Side-chain changes in a minibinder against an anti-sigma-factor antagonist

The target was an anti-sigma-factor antagonist from Gammaproteobacteria, and the starting design was a helical minibinder of 87 residues. All structures and binding outcomes described here were computed, not measured.

Target sequence: MANIFYISLPERFDFYHHKKFTNDYQKAFLEEDIKHLVLDFSRVLYIDSSALGMMVLLHRKALERQISTAIRGLHGQAEEIINIANMGRLYLVERDV

Starting design: HIKEALEAILEFHEAKDRALDEVEGSILSPANAQILRDLLEIQMAIVRLALKHVEEVSPREVRFLARGAANHLEDAIRYVMEEEARQ

In silico complex, binder last:
Amino acid sequence: MANIFYISLPERFDFYHHKKFTNDYQKAFLEEDIKHLVLDFSRVLYIDSSALGMMVLLHRKALERQISTAIRGLHGQAEEIINIANMGRLYLVERDV
Amino acid sequence: HIKEALEAILEFHEAKDRALDEVEGSILSPANAQILRDLLEIQMAIVRLALKHVEEVSPREVRFLARGAANHLEDAIRYVMEEEARQ
């Protein structure tokens, strides 16, 4: 049975969120049963290049631990940036109508 | 020109990373130097990913990454100052 860890992201996902983001996924990695890590973008209105970089590093660390990564709740400008940067290569982009 | 632009952005970050090695412990505290080093690693990660898939990179992505590179030091300084204010 797969265990899923959810990380809720703020309205403004940028470098100022770095410490919180790192703490959240480090907690996820302490779970023995974790198989899936999902970034919840439902509140996200703004994202910058640092946020994309943080997502790349998280994916790399998750891959090393055989943890899959996904995005849900993507919308608005954040969706446009995620698509421009083609982050679907690393994160399964879930459509949750 | 996209590959050359991405390589220039990456070298900009790499040069800053090397400069941090020279100033750590004299101008910057180890804690502050680590914050800047973390920011550079983060910025380089997304640029390296773009370079890995350069044939699929659009000019819009390059402009987005270039803006991040231009602003990253100012962002890091604000981050450090805000963390110190919380203490």

The binder lay against a mostly helical surface, using its second and third helices. From helix 2, I35, L39 and I42 gathered around target F15, and Q43 hydrogen-bonded to target S49 and S50. Binder A45, I46 and L49 covered a nonpolar patch formed by target L52, G53, V56, L57 and L90. In the following loop, E56 paired with target R89. From helix 3, R60 formed a salt bridge with target E80, F64 rested against target L52 and I81, and Y79 reached target F15 and Y16.

Each candidate was made from, and compared with, the best design up to that point, called the parent sequence.

(1) A45->L + L49->A altered two residues a turn apart on helix 2, where A45 had touched target V56 and L57, and L49 target L90. The candidate ranked far worse, and no reliable complex was predicted. Leucine may have crowded a site suited to alanine, or the shorter residue 49 may have uncovered target L90; the two effects were not separated.

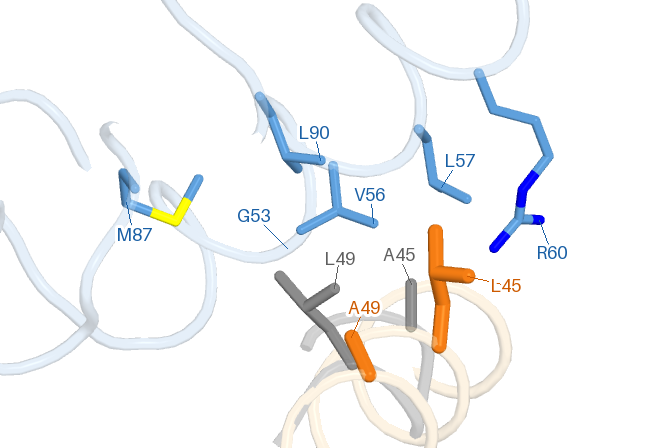
A45->L + L49->A is overlaid on the parent pose near target V56, L57 and L90, with old side chains gray, new ones orange and target residues blue. Each close-up shows one of several predicted models, with close polar atoms joined by dashes; the discussion ignores those that don't recur across predictions.

(2) Y79->R replaced the helix 3 tyrosine that lay against target F15 and Y16. Predicted affinity was much lower, and the binder could not be placed with confidence. In this sequence, the aromatic contact may have been needed to secure that end of the interface.

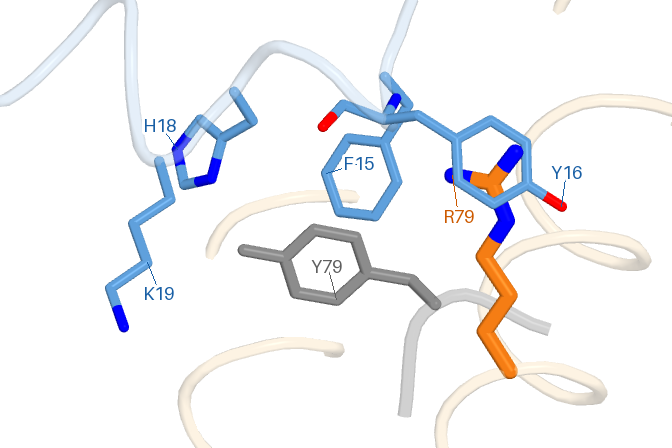
Y79->R is overlaid on the parent pose beside target F15 and Y16.

(3) E41->K + E83->F changed a helix 2 glutamate resting on target L57 and a helix 3 glutamate that grazed target K19. The pair was computed to be strongly unfavorable and gave no dependable binding geometry. Removing two acids and adding a base may have spoiled the charge match with a surface bearing K19.

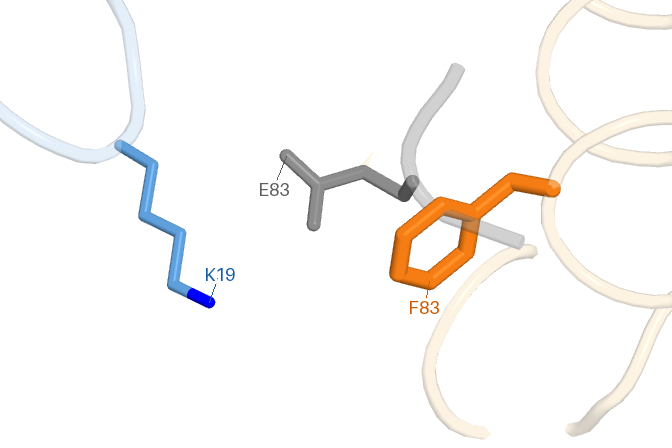
E83->F is overlaid on the parent pose next to target K19.

(4) I42->T + L49->E made two helix 2 positions more polar. I42 had contacted target F15, H18, S50, G53 and M54, and L49 had met target L90. This candidate was a better predicted binder and became the parent sequence. T42 kept only the contacts with target S50, G53 and M54, while E49 touched target V56 as well as L90. Glutamate can pack through its methylene groups while leaving its charge exposed, which may have suited the edge of the patch, although neither change was tested alone.

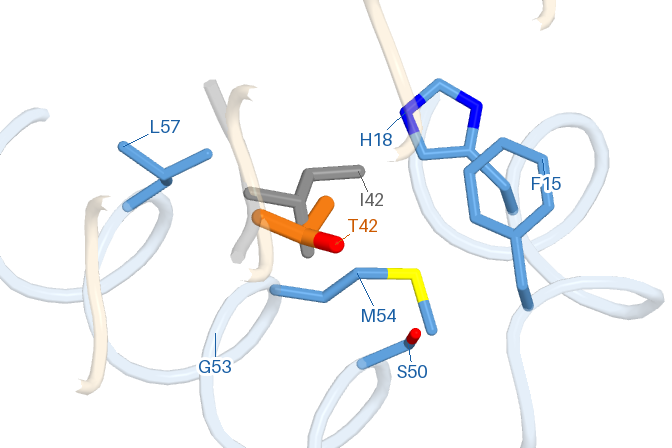
I42->T is shown among target F15, H18, S50, G53 and M54.

(5) G68->I + E83->D affected helix 3, where G68 had just reached target S49 and E83 by then formed a salt bridge with target K19. The result ranked much worse, with no trustworthy pose. A branched hydrocarbon may have fitted badly against the polar target D48 and S49, and the shorter acid may have fallen short of the lysine.

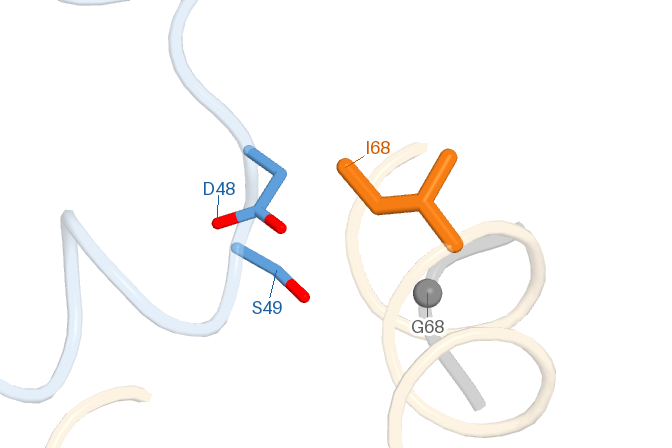
G68->I is shown opposite target D48 and S49.

(6) H72->V replaced a helix 3 histidine that had no consistent contact with the target. Predicted affinity was higher, and the change was carried forward. V72 packed against target D48 and binder T42 gained a hydrogen bond to target S50, while binder Y79 drew away from target F15 and Y16. The smaller side chain perhaps let the helices settle more closely around target D48 and S50.

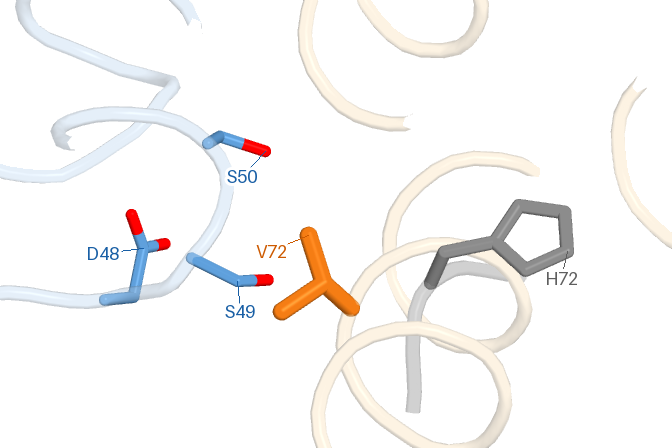
H72->V is shown near target D48, S49 and S50.

(7) F64->D + Y79->N removed two rings from helix 3. F64 had nestled among target D48, S49, L52 and I81, whereas Y79 now only brushed target Y16. The candidate was a far poorer predicted binder and lacked a well-defined placement. A carboxylate in the largely nonpolar site of F64 was the likelier cause, though the asparagine may have contributed.

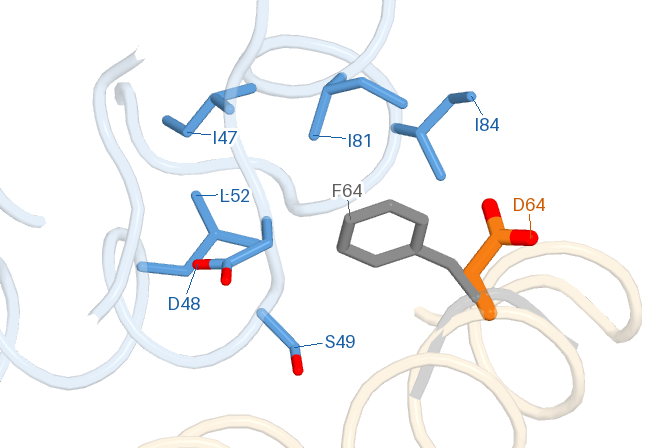
F64->D is overlaid on the parent pose among target D48, S49, L52 and I81.

(8) M44->F changed a helix 2 residue with no lasting target contact. It was computed to be highly unfavorable, and no credible complex emerged. Interface contacts did not explain this; the rigid ring may have disturbed the packing of the binder's own helices.

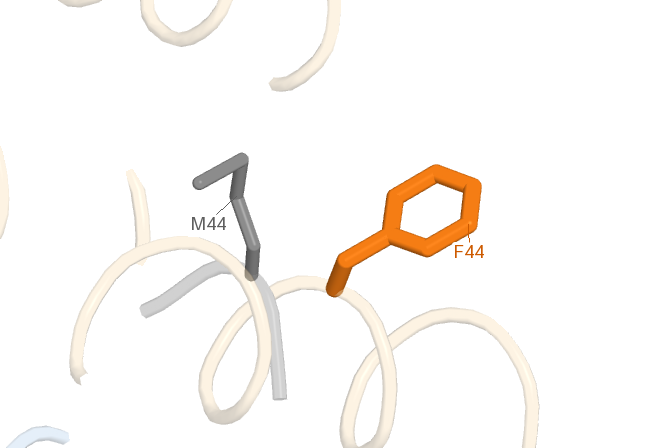
M44->F is shown with no target residue near enough to be drawn.

(9) E61->K reversed the charge of a helix 3 residue lying on target I84 and A85. Predicted affinity was far lower. K61 kept both contacts and added a hydrogen bond to the backbone of target A85. Other contacts formed too, but binder D38 left target F15 and H18, and binder T42 lost its hydrogen bond to target S50. Those losses, or positive charge in the region of target R89, may have outweighed the gains.

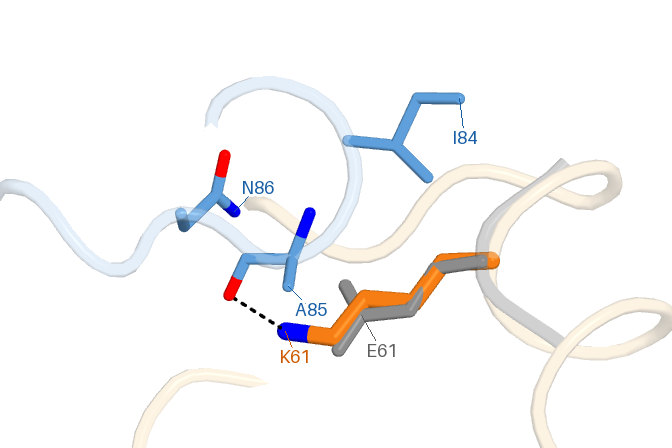
E61->K is shown beside target I84, A85 and N86.

(10) E41->Y + Y79->I replaced the glutamate on target L57 and the tyrosine that skimmed target Y16. The candidate ranked far worse. I79 reached target F15 and Y16, but Y41 found no stable partner and the binder shifted. Despite new contacts along helix 2, binder D38 again lost target F15 and H18, and binder T42 its hydrogen bond, suggesting that the earlier seating mattered.

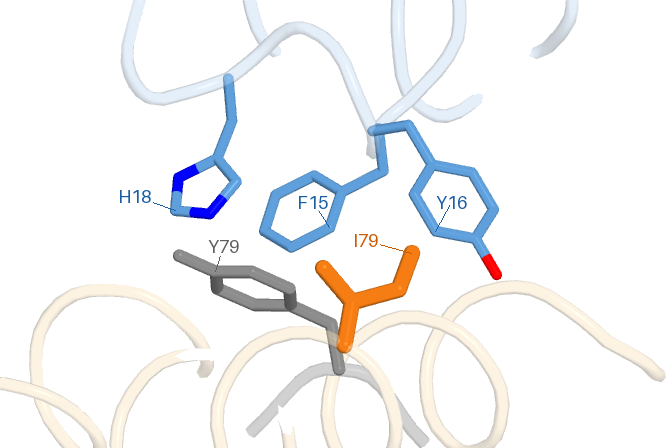
Y79->I is shown near target F15, Y16 and H18, with the parent binder overlaid on the new pose.

(11) Y79->R was applied to the current parent sequence, in which the tyrosine had only marginal contact with target Y16. The change was computed to be favorable and was retained. R79 lay against target Y16, which also gained a hydrogen bond from binder D75. The contrast with candidate 2 probably reflected context: after the changes at binder positions 42, 49 and 72, the tyrosine had little packing left to lose.

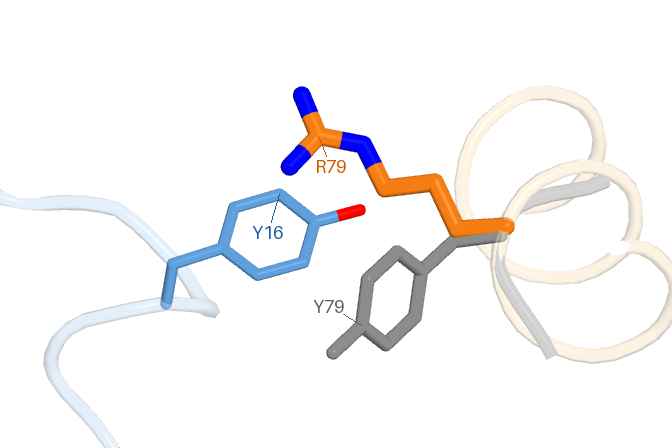
Y79->R is shown next to target Y16.

(12) G68->D + A69->G changed neighbors on helix 3, of which G68 had scarcely met target S49 and A69 had no persistent contact. The pair ranked better and entered the parent sequence. D68 packed against target D48 and S49 and hydrogen-bonded to both the side chain and the backbone of that serine. The backbone of binder G69 bonded to it as well. These bonds apparently outweighed the repulsion between binder D68 and target D48, though the credit could not be divided between the changes.

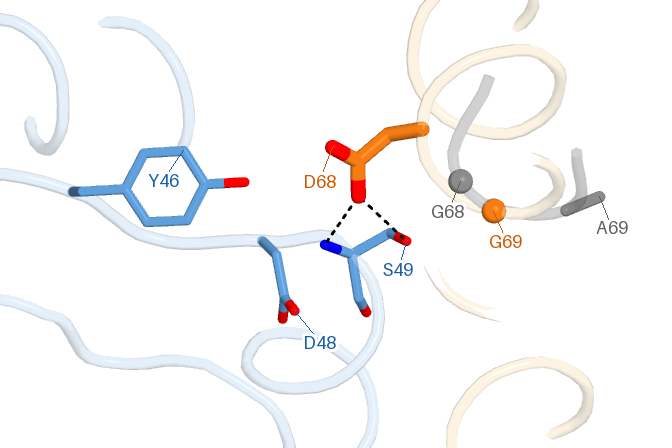
G68->D + A69->G is shown facing target Y46, D48 and S49.

(13) T42->Y enlarged the helix 2 residue that hydrogen-bonded to target S50 and touched target G53 and M54. Predicted affinity was about the same, so threonine stayed. Y42 extended to target F15, H18 and L57 and hydrogen-bonded to H18 instead of S50. Binder E49 gained a salt bridge with target R60, while binder D38 lost target F15. Gains and losses plausibly canceled.

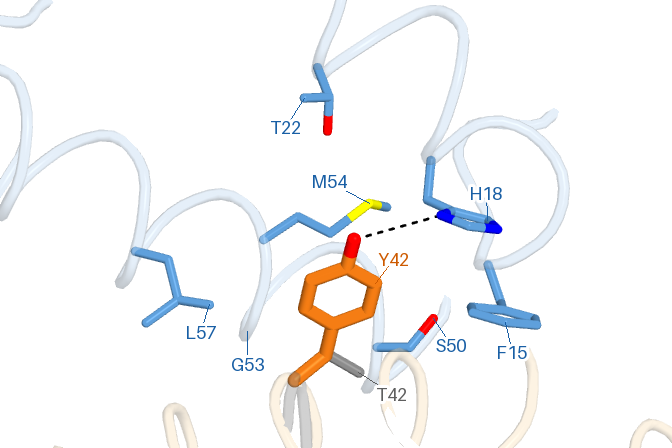
T42->Y is shown among target F15, H18, S50, G53, M54 and L57.

(14) D38->L + F64->M changed a helix 2 aspartate lying on target F15 and H18 and the ring that contacted target S49, L52 and I81. This was a much poorer predicted binder. L38 kept the aspartate's partners, but M64 touched only target I84, and binder G69 lost its bond to target S49. The vacated phenylalanine site was the probable cause, consistent with candidate 7, although neither candidate isolated it.

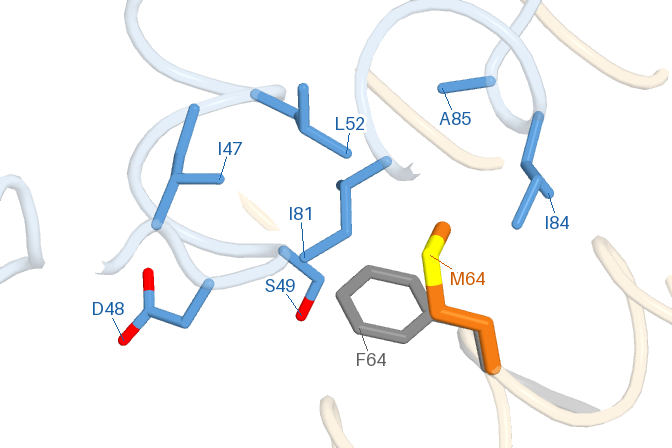
F64->M is shown among target S49, L52, I81 and I84.

(15) R79->F put a ring in place of the arginine resting on target Y16. The ranking was essentially unchanged, and arginine was kept. F79 still packed against target Y16, but the hydrogen bonds from binder D75 to target Y16 and from binder Q43 to target S50 disappeared. Aromatic packing may have roughly compensated for them.

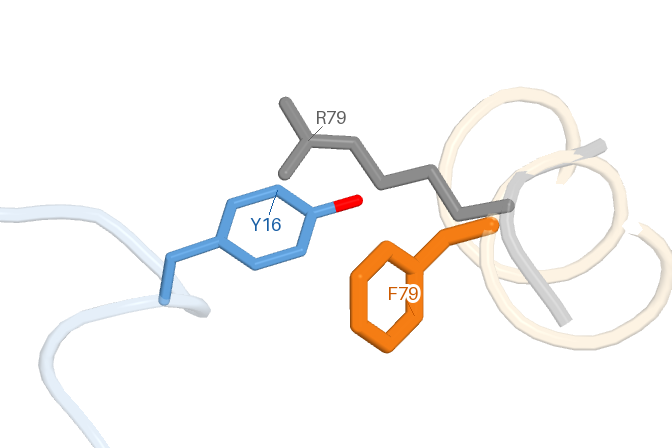
R79->F is shown beside target Y16.

(16) I35->E + I46->V replaced two helix 2 isoleucines, the first on target F15 and the second on target L52 and G53. The pair was computed to be about neutral and was not adopted. E35 stayed against target F15 and added a hydrogen bond to target H18, while V46 retained only target L52. The added polar contact may have offset the reduced packing.

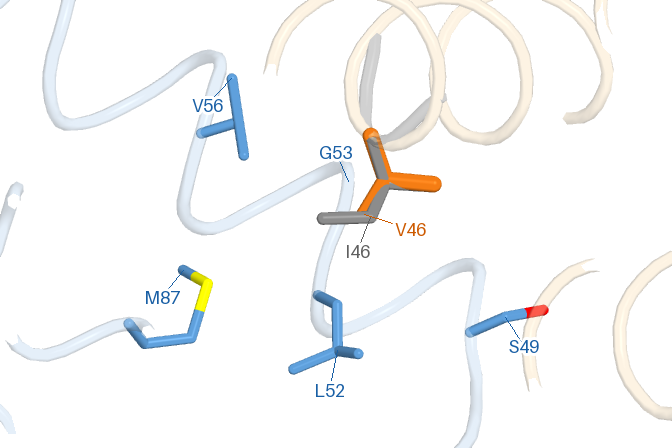
I46->V is shown near target L52, G53 and V56.

The best design was candidate 12, which carried I42->T + L49->E + G68->D + A69->G + H72->V + Y79->R. It ranked far better than the starting design, and its interface was predicted with confidence.

Final design: HIKEALEAILEFHEAKDRALDEVEGSILSPANAQILRDLLETQMAIVREALKHVEEVSPREVRFLARDGANVLEDAIRRVMEEEARQ

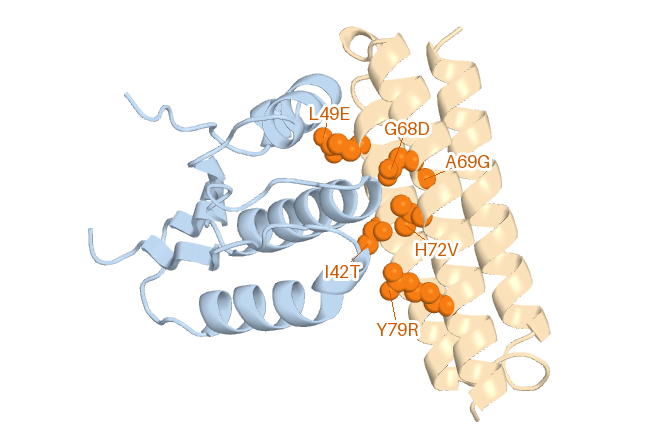
The final complex is shown with the target pale blue, the binder pale orange and the side chains that differ from the start as orange spheres.

Overall, the predictions favored a binder that covered the target's nonpolar surface while hydrogen-bonding to its S49 and S50. The cover came from an aromatic F64 against target L52 and I81, a small A45 against target V56 and L57, and aliphatic side chains at binder positions 39 and 46. The hydrogen bonds came from binder T42, Q43, D68 and the backbone of G69, with a compact V72 alongside. At the rim, binder E56 and R60 supplied charges opposite to target R89 and E80. There was latitude at binder position 42, where threonine and tyrosine ranked alike, and at 79, where arginine or phenylalanine could meet target Y16, although arginine was favored only after other changes were in place.

The predictions disfavored lysine at binder position 61 and phenylalanine at 44. Less certainly, because they came from paired changes, they also argued against removing the ring at 64, enlarging 45 while trimming 49, placing isoleucine at 68, and replacing the glutamates at 41 and 83. New contacts did not ensure higher predicted affinity when existing ones were given up.